# Side chains at the interface of a nanobody and a bacterial ABM domain

The target is a bacterial ABM domain-containing protein. Its binding site spans exposed strands, a neighbouring helical region and several loops, mixing hydrophobic patches with charged side chains.

Target sequence: MTNTTDQIVLIVAFDPMPGRKEAFREHLFALVRAMSKEPHFVNTIVHDDLNHADRLVLYEIWSGTRERWLREEPQKPYRKTYEEGLPGLLADRIVQWMVPVAEWGSSLTAHIQGE

Starting nanobody (VHH) sequence: EVQLVESGGGVVQPGGSLRLSCAASGFPLFSRIMYWYRQAAGIERELIASIAGFGKTGYVDSVKGRFTISRDNSENTMYLQMNSLRAEDTGLYYCAKRVVVYDGPGGTGYTAEIVWGQGTLVTVSS

Predicted structure:
């Protein structure tokens, strides 16, 4: 058995509209709670960015490919509700796609399944 | 640097169609919240369409059902398909992006500002 792990990481930076951080955080947490139940969901950590006022940063790990994610996850009904609320809450969103290379300490990424 | 360049405007008869393009440079368009605005003579710019992240779009009532916003991430370009054009659609069309400007070192605040393109003129005339 070849133990290859197909995982992708999204690092998503959110800049709320001025004065809207708490409303945006509530909106984001509703999304995170819903998406955390998906079969391909692995983990996420939500961060306050110490260098940028009000910026929130998600570190998200998903199994499968970027192509699968883009095909399937945007179609989920709870994402429609989430995206509908964004123009009043969010000034900008920056997404970076990553692939895990190595991990020390905690086991947040898939391991090579070996014998 | 962030730049937006609109194109595709022109003269068209009522009932006609045009497709506007917004070429973005200095940032990837993927997943960003983007806007189309228009400005008729003597009127302030008005928001007419928005596209959020992964496909949610919004439209003002006056264009709903006639205009469609979309994007092509591989070309880093946003589009506005305009159908069933009317004389009142005449104006200068802009794409726009919000940017966040943080206070300098030691500051803890920020503002949301808008980057505009130069605009592309649409004239609907009989």

All structures and binding effects here are computed estimates that would need confirming by experiment. Residues are numbered sequentially along each chain, not by an antibody scheme. Each design is made from, and compared with, the best so far, called the current lead.

## 1. Y110->F

The predicted binding outlook for Y110->F is strongly negative. In the binder's CDR3, Y110 lies against target loop residues P16, P18, A53 and D54, and hydrogen-bonds to D54 and the P16 backbone. Phenylalanine keeps the ring but lacks the hydroxyl, which suggests that those bonds matter. The variant cannot be placed reliably on the target, so its contacts are unknown.

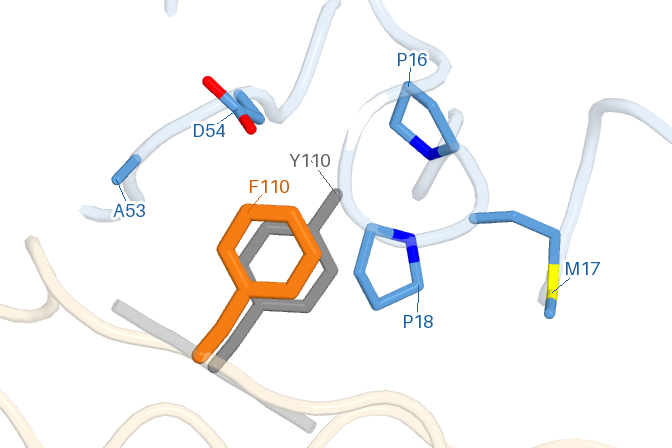
Y110->F beside target P16, P18, A53 and D54, with the old side chain gray, the new one orange and target residues blue. Here and below, any dashes link polar atoms that lie close in one sampled model; the discussion ignores those that don't recur across predictions.

## 2. F30->M

With F30->M, predicted binding is essentially unaffected. The CDR1 phenylalanine rests on target strand residues V95 and W97, whereas methionine only grazes target R66 and W97. The contacts do not explain why the lost packing costs so little. The starting design remains the current lead.

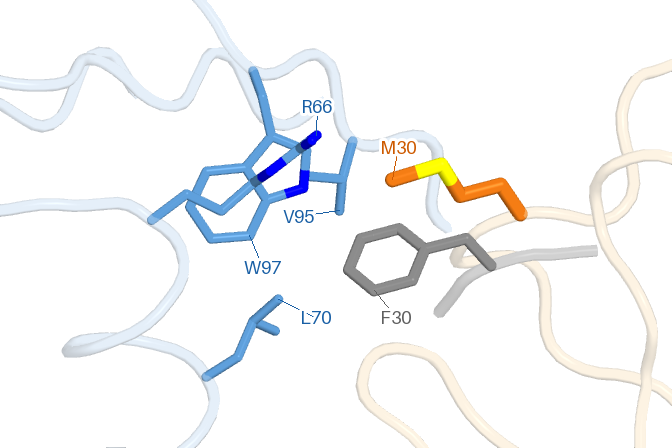
F30->M with target R66, L70, V95 and W97.

## 3. G58->K

The modelled interface with G58->K is likely better than that of the current lead. Glycine at this CDR2 position makes no lasting contact. Lysine reaches target helix residue E84, packing against it and hydrogen-bonding to its backbone. This new attachment seems to outweigh two losses: binder S31's packing on target V95, and binder R98's bond to the target L90 backbone. K58 is carried forward.

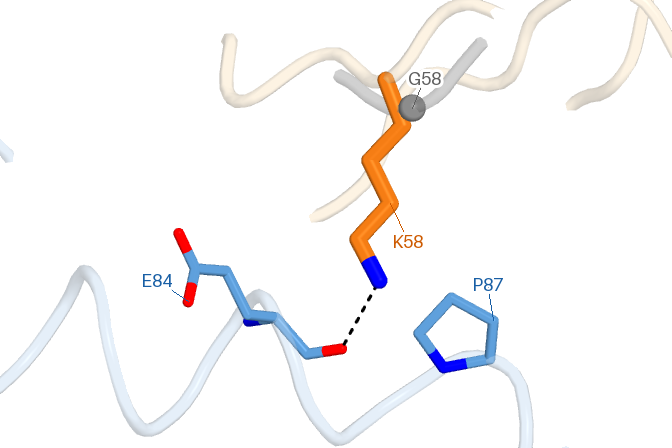
G58->K with target E84 and P87.

## 4. A52->R

For A52->R, the computed outlook is strongly negative. The small CDR2 alanine only brushes target E83 and R93, and with arginine no dependable bound structure emerges. Arginine could in principle pair with E83, but there may be too little room for it, or its charge may be unwelcome near R93.

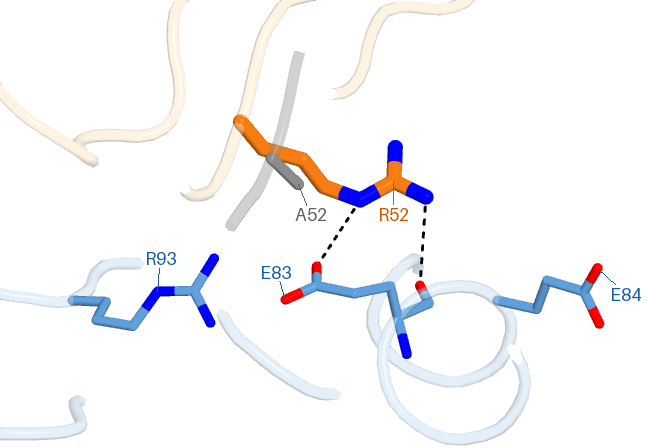
A52->R with target E83, E84 and R93.

## 5. I33->W

With I33->W, predicted binding suffers. In CDR1, isoleucine contacts target L90, and tryptophan adds target L86, while binder S31 regains target V95. However, target E83 loses both its hydrogen bond from the binder's G53 backbone and its packing with binder K56. The bulky ring may gain its hydrophobic contact at the price of unseating CDR2.

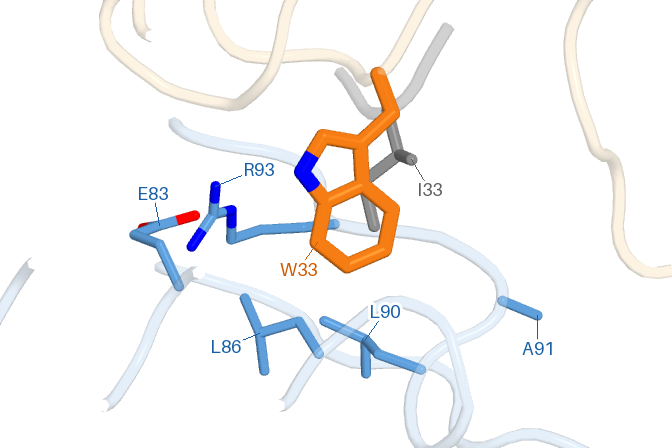
I33->W with target E83, L86 and L90.

## 6. A52->H and Y102->F

The modelled interface with A52->H and Y102->F is likely worse than the current lead's. The new CDR2 histidine makes only glancing contacts. In CDR3, phenylalanine still meets target H52 and A53 and adds R55, but cannot make tyrosine's hydrogen bond to target D15.

Elsewhere, binder F54 shifts from target P74 to V95 and W97, and hydrogen bonds to target E83 and P87 disappear. Either substitution could be responsible for the decline.

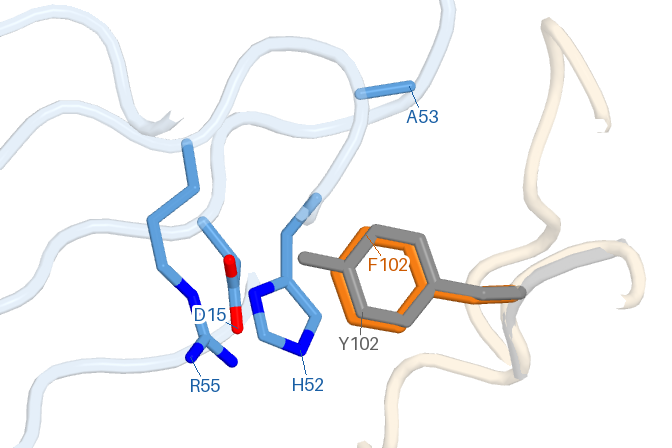
Y102->F with target D15, H52, A53 and R55.

## 7. S31->F

The predicted outlook for S31->F is strongly positive. Serine in CDR1 hardly reaches target strand residues R93 and V95. Phenylalanine packs against both, and its backbone hydrogen-bonds to R93. A broad ring plausibly suits the surface formed by valine and the hydrocarbon part of arginine.

Binder F54 also trades target L70 for E83, and binder R98 loses its bond to the target P87 backbone. F31 joins K58 in the current lead.

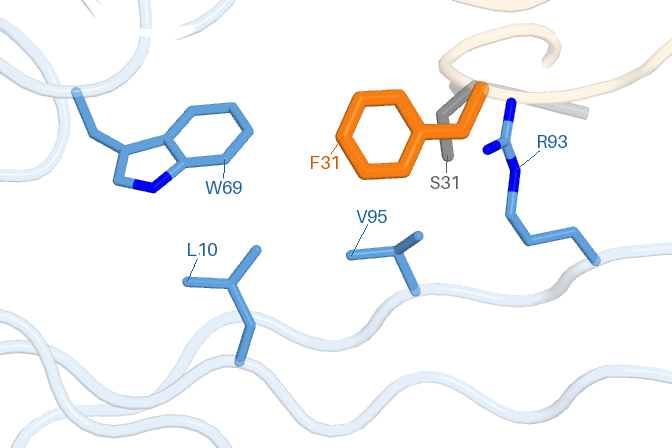
S31->F with target L10, W69, R93 and V95.

## 8. G53->T

With G53->T, computed binding suffers badly. The CDR2 glycine hydrogen-bonds through its backbone to target E83. Threonine instead bonds to and packs against target R93, while binder F31 loses its hold on R93 and picks up target L70 and W97. A branched side chain here appears to compete with F31, so a new contact can displace a more useful one.

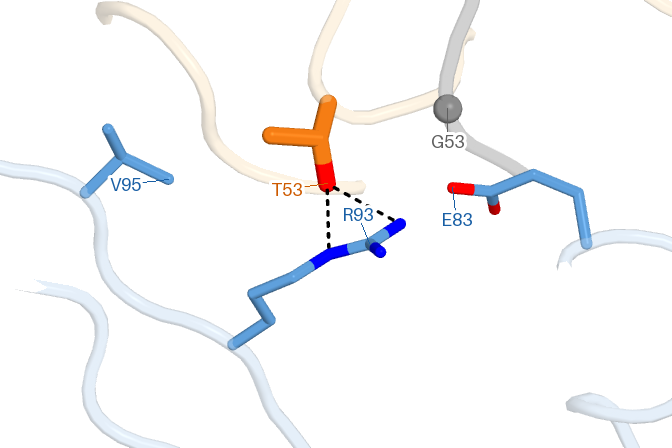
G53->T with target E83, R93 and V95.

## 9. R32->E and R98->V

The predicted interface with R32->E and R98->V is likely far worse than the current lead's. In CDR1, R32 hydrogen-bonds to the target R93 backbone. Glutamate gives up that bond and puts a negative charge near target D92. In CDR3, valine retains arginine's packing with target M17 and A91. Charge repulsion is a plausible cause, although neither substitution is tested alone.

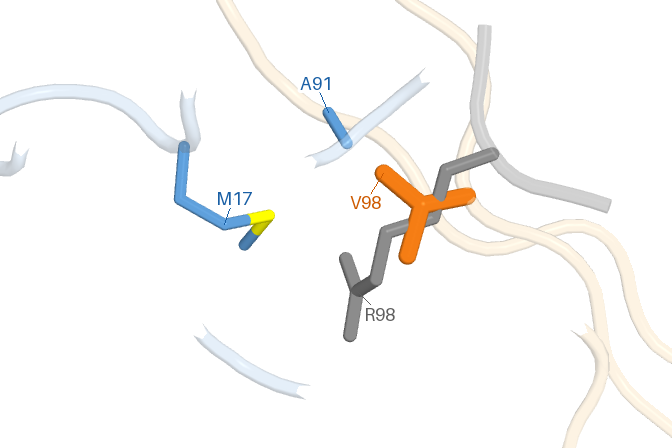
R98->V with target M17 and A91.

## 10. S50->N

For S50->N, the computed outlook is neutral. Asparagine in CDR2 turns serine's faint contact with target P87 into steady packing, while binder Y110 loses packing with target P16 and M17. The gain and losses may cancel, and the current lead keeps S50.

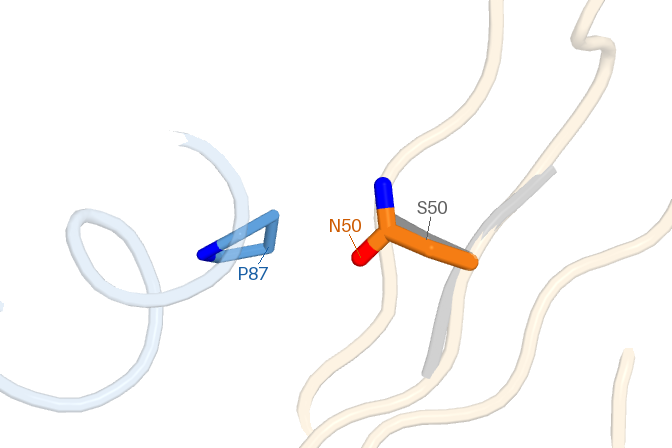
S50->N with target P87.

## 11. A52->S and R98->K

When A52->S and R98->K are combined, predicted binding suffers. Serine replaces alanine's packing against target E83 with a hydrogen bond, and lysine, like arginine, lies against target M17 and A91. Binder F31 stops packing on target R93, as does binder Y110 on target P16. A new hydrogen bond need not repay the cost of stripping water from its partners, but the two substitutions' effects cannot be separated here.

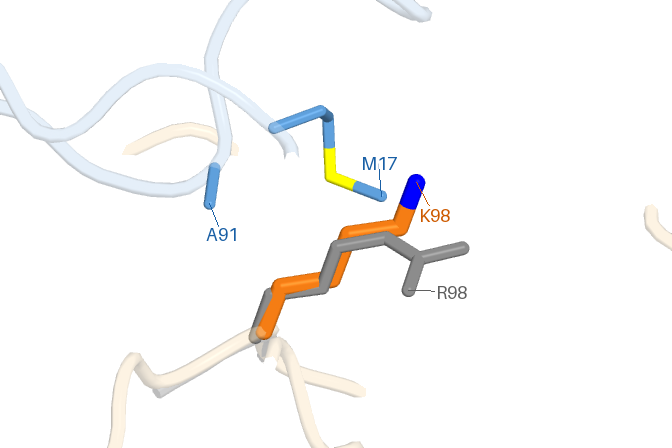
R98->K with target M17 and A91.

## 12. F31->G and A112->V

The modelled interface with F31->G and A112->V is likely poorer than the current lead's. Glycine keeps the backbone bond to target R93 but has no ring to cover R93 and V95. In CDR3, valine adds target A91 to alanine's contacts with M17 and P18.

Binder R98 regains bonds to the target backbone, while binder G53 and F54 let go of target E83. Design 7 points to the missing ring as the likely cost, and valine's own effect remains unknown.

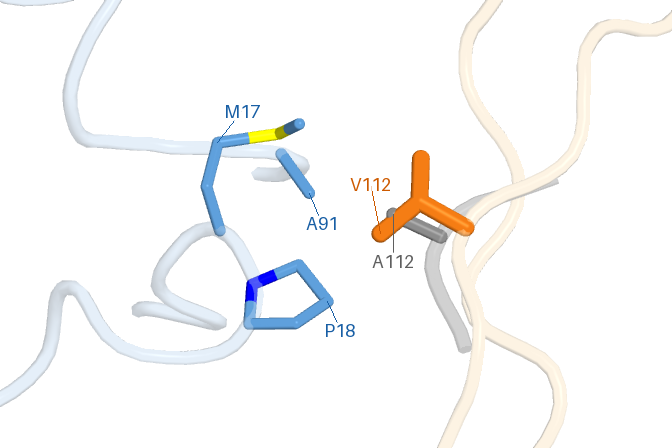
A112->V with target M17, P18 and A91.

## 13. I33->W and G53->A

The predicted outlook for I33->W with G53->A is strongly negative. In the current lead, I33 sits against target L86, P87 and L90, and tryptophan exchanges P87 for R93. Alanine lacks the backbone bond that glycine makes to target E83, and binder K56 also leaves E83. Tryptophan alone brings the same E83 losses in design 5, so alanine's share is uncertain, though its methyl group may add crowding.

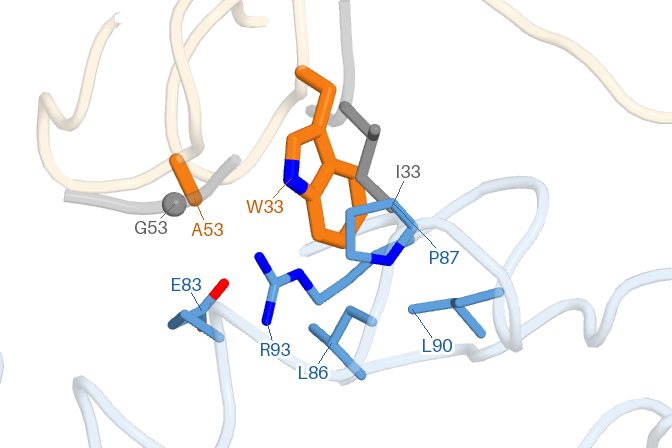
I33->W and G53->A with target E83, L86, P87, L90 and R93.

## 14. K58->N and R98->Y

With K58->N and R98->Y, predicted binding improves. In the current lead, K58 only skims target E84, and the shorter asparagine restores a hydrogen bond to that residue's backbone. Tyrosine meets the same target residues as arginine, M17 and A91, while binder Y110 gives up M17. Aromatic rings often sit well against methionine, but either substitution could supply the gain. Both are carried forward.

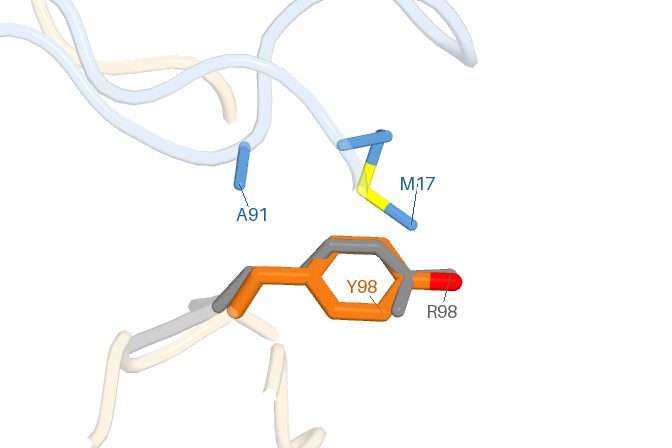
R98->Y with target M17 and A91.

## 15. V100->K

The computed interface with V100->K is likely worse than the current lead's. The CDR3 valine rests against target D15. Lysine keeps that contact, adding a salt bridge to D15 and a hydrogen bond to the target A53 backbone. Yet binder Y102 loses its own bond to D15, and binder Y110 its packing on target P16. Lysine may be competing for an acid that already has a good partner.

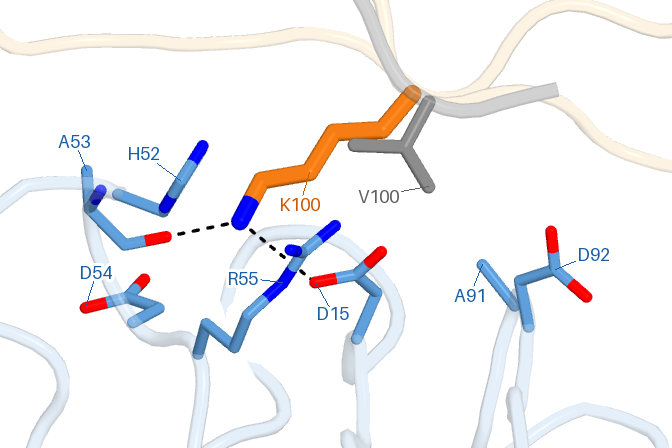
V100->K with target D15, H52, A53 and D54.

## 16. Y110->M

For Y110->M, the predicted outlook is negative. Methionine keeps contact with target P18 and D54, but loses tyrosine's packing on P16 and A53 and both hydrogen bonds. Together with design 1, this suggests that these target loops favor a hydroxyl held on a ring. The contacts do not explain why phenylalanine causes the larger drop, albeit from a different lead.

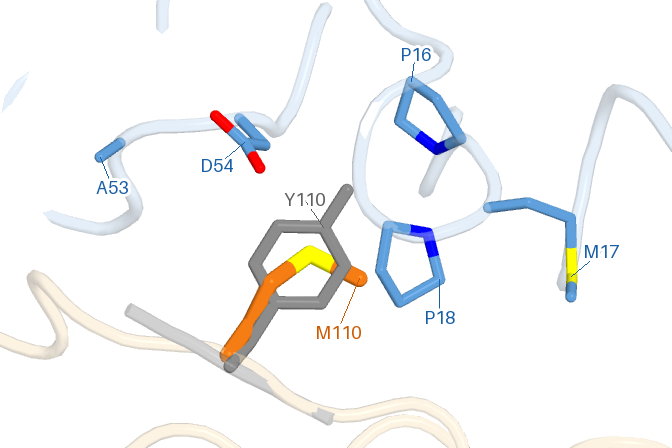
Y110->M with target P16, P18, A53 and D54.

## The best design and what the target wants

Design 14 is the best overall, with a confidently modelled interface and predicted binding far better than the start's. It differs from the start by S31->F, G58->N and R98->Y.

Final nanobody sequence: EVQLVESGGGVVQPGGSLRLSCAASGFPLFFRIMYWYRQAAGIERELIASIAGFGKTNYVDSVKGRFTISRDNSENTMYLQMNSLRAEDTGLYYCAKYVVVYDGPGGTGYTAEIVWGQGTLVTVSS

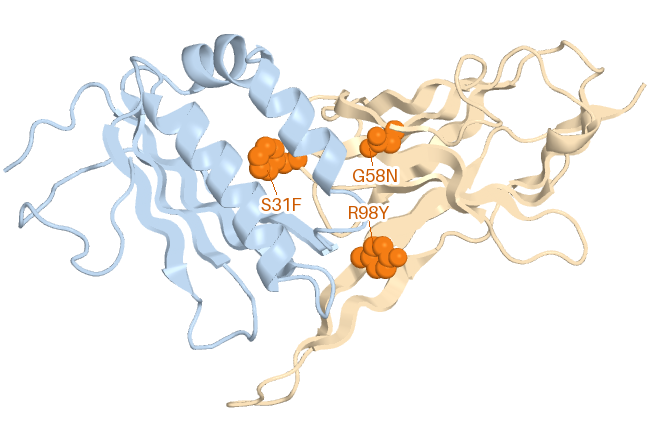
The whole final complex, with the target pale blue, the binder pale orange and side chains that differ from the start as orange spheres.

Along the target's strands, the predictions favor an aromatic ring at binder position 31, covering target R93 and V95, while position 30 accepts phenylalanine or methionine. They also favor positive charge near target D92, which forms salt bridges with binder R32 and K97.

Near the helical region, they favor compact residues: isoleucine at binder position 33, alanine at 52 and glycine at 53, whose backbone bonds to target E83. Binder F54 and K56 add packing, and position 58 is best filled by a side chain that can donate a hydrogen bond to the target E84 backbone.

For CDR3, they favor binder Y98 against target M17 and A91, binder V100 and Y102 around target D15, and binder Y110 bonding to target P16 and D54.

The predictions argue against bulk at binder positions 33, 52 and 53, an acid at 32, and removing the hydroxyl at 110 or possibly 102. They also disfavor added contacts, even a salt bridge, that take a partner from a neighbouring residue.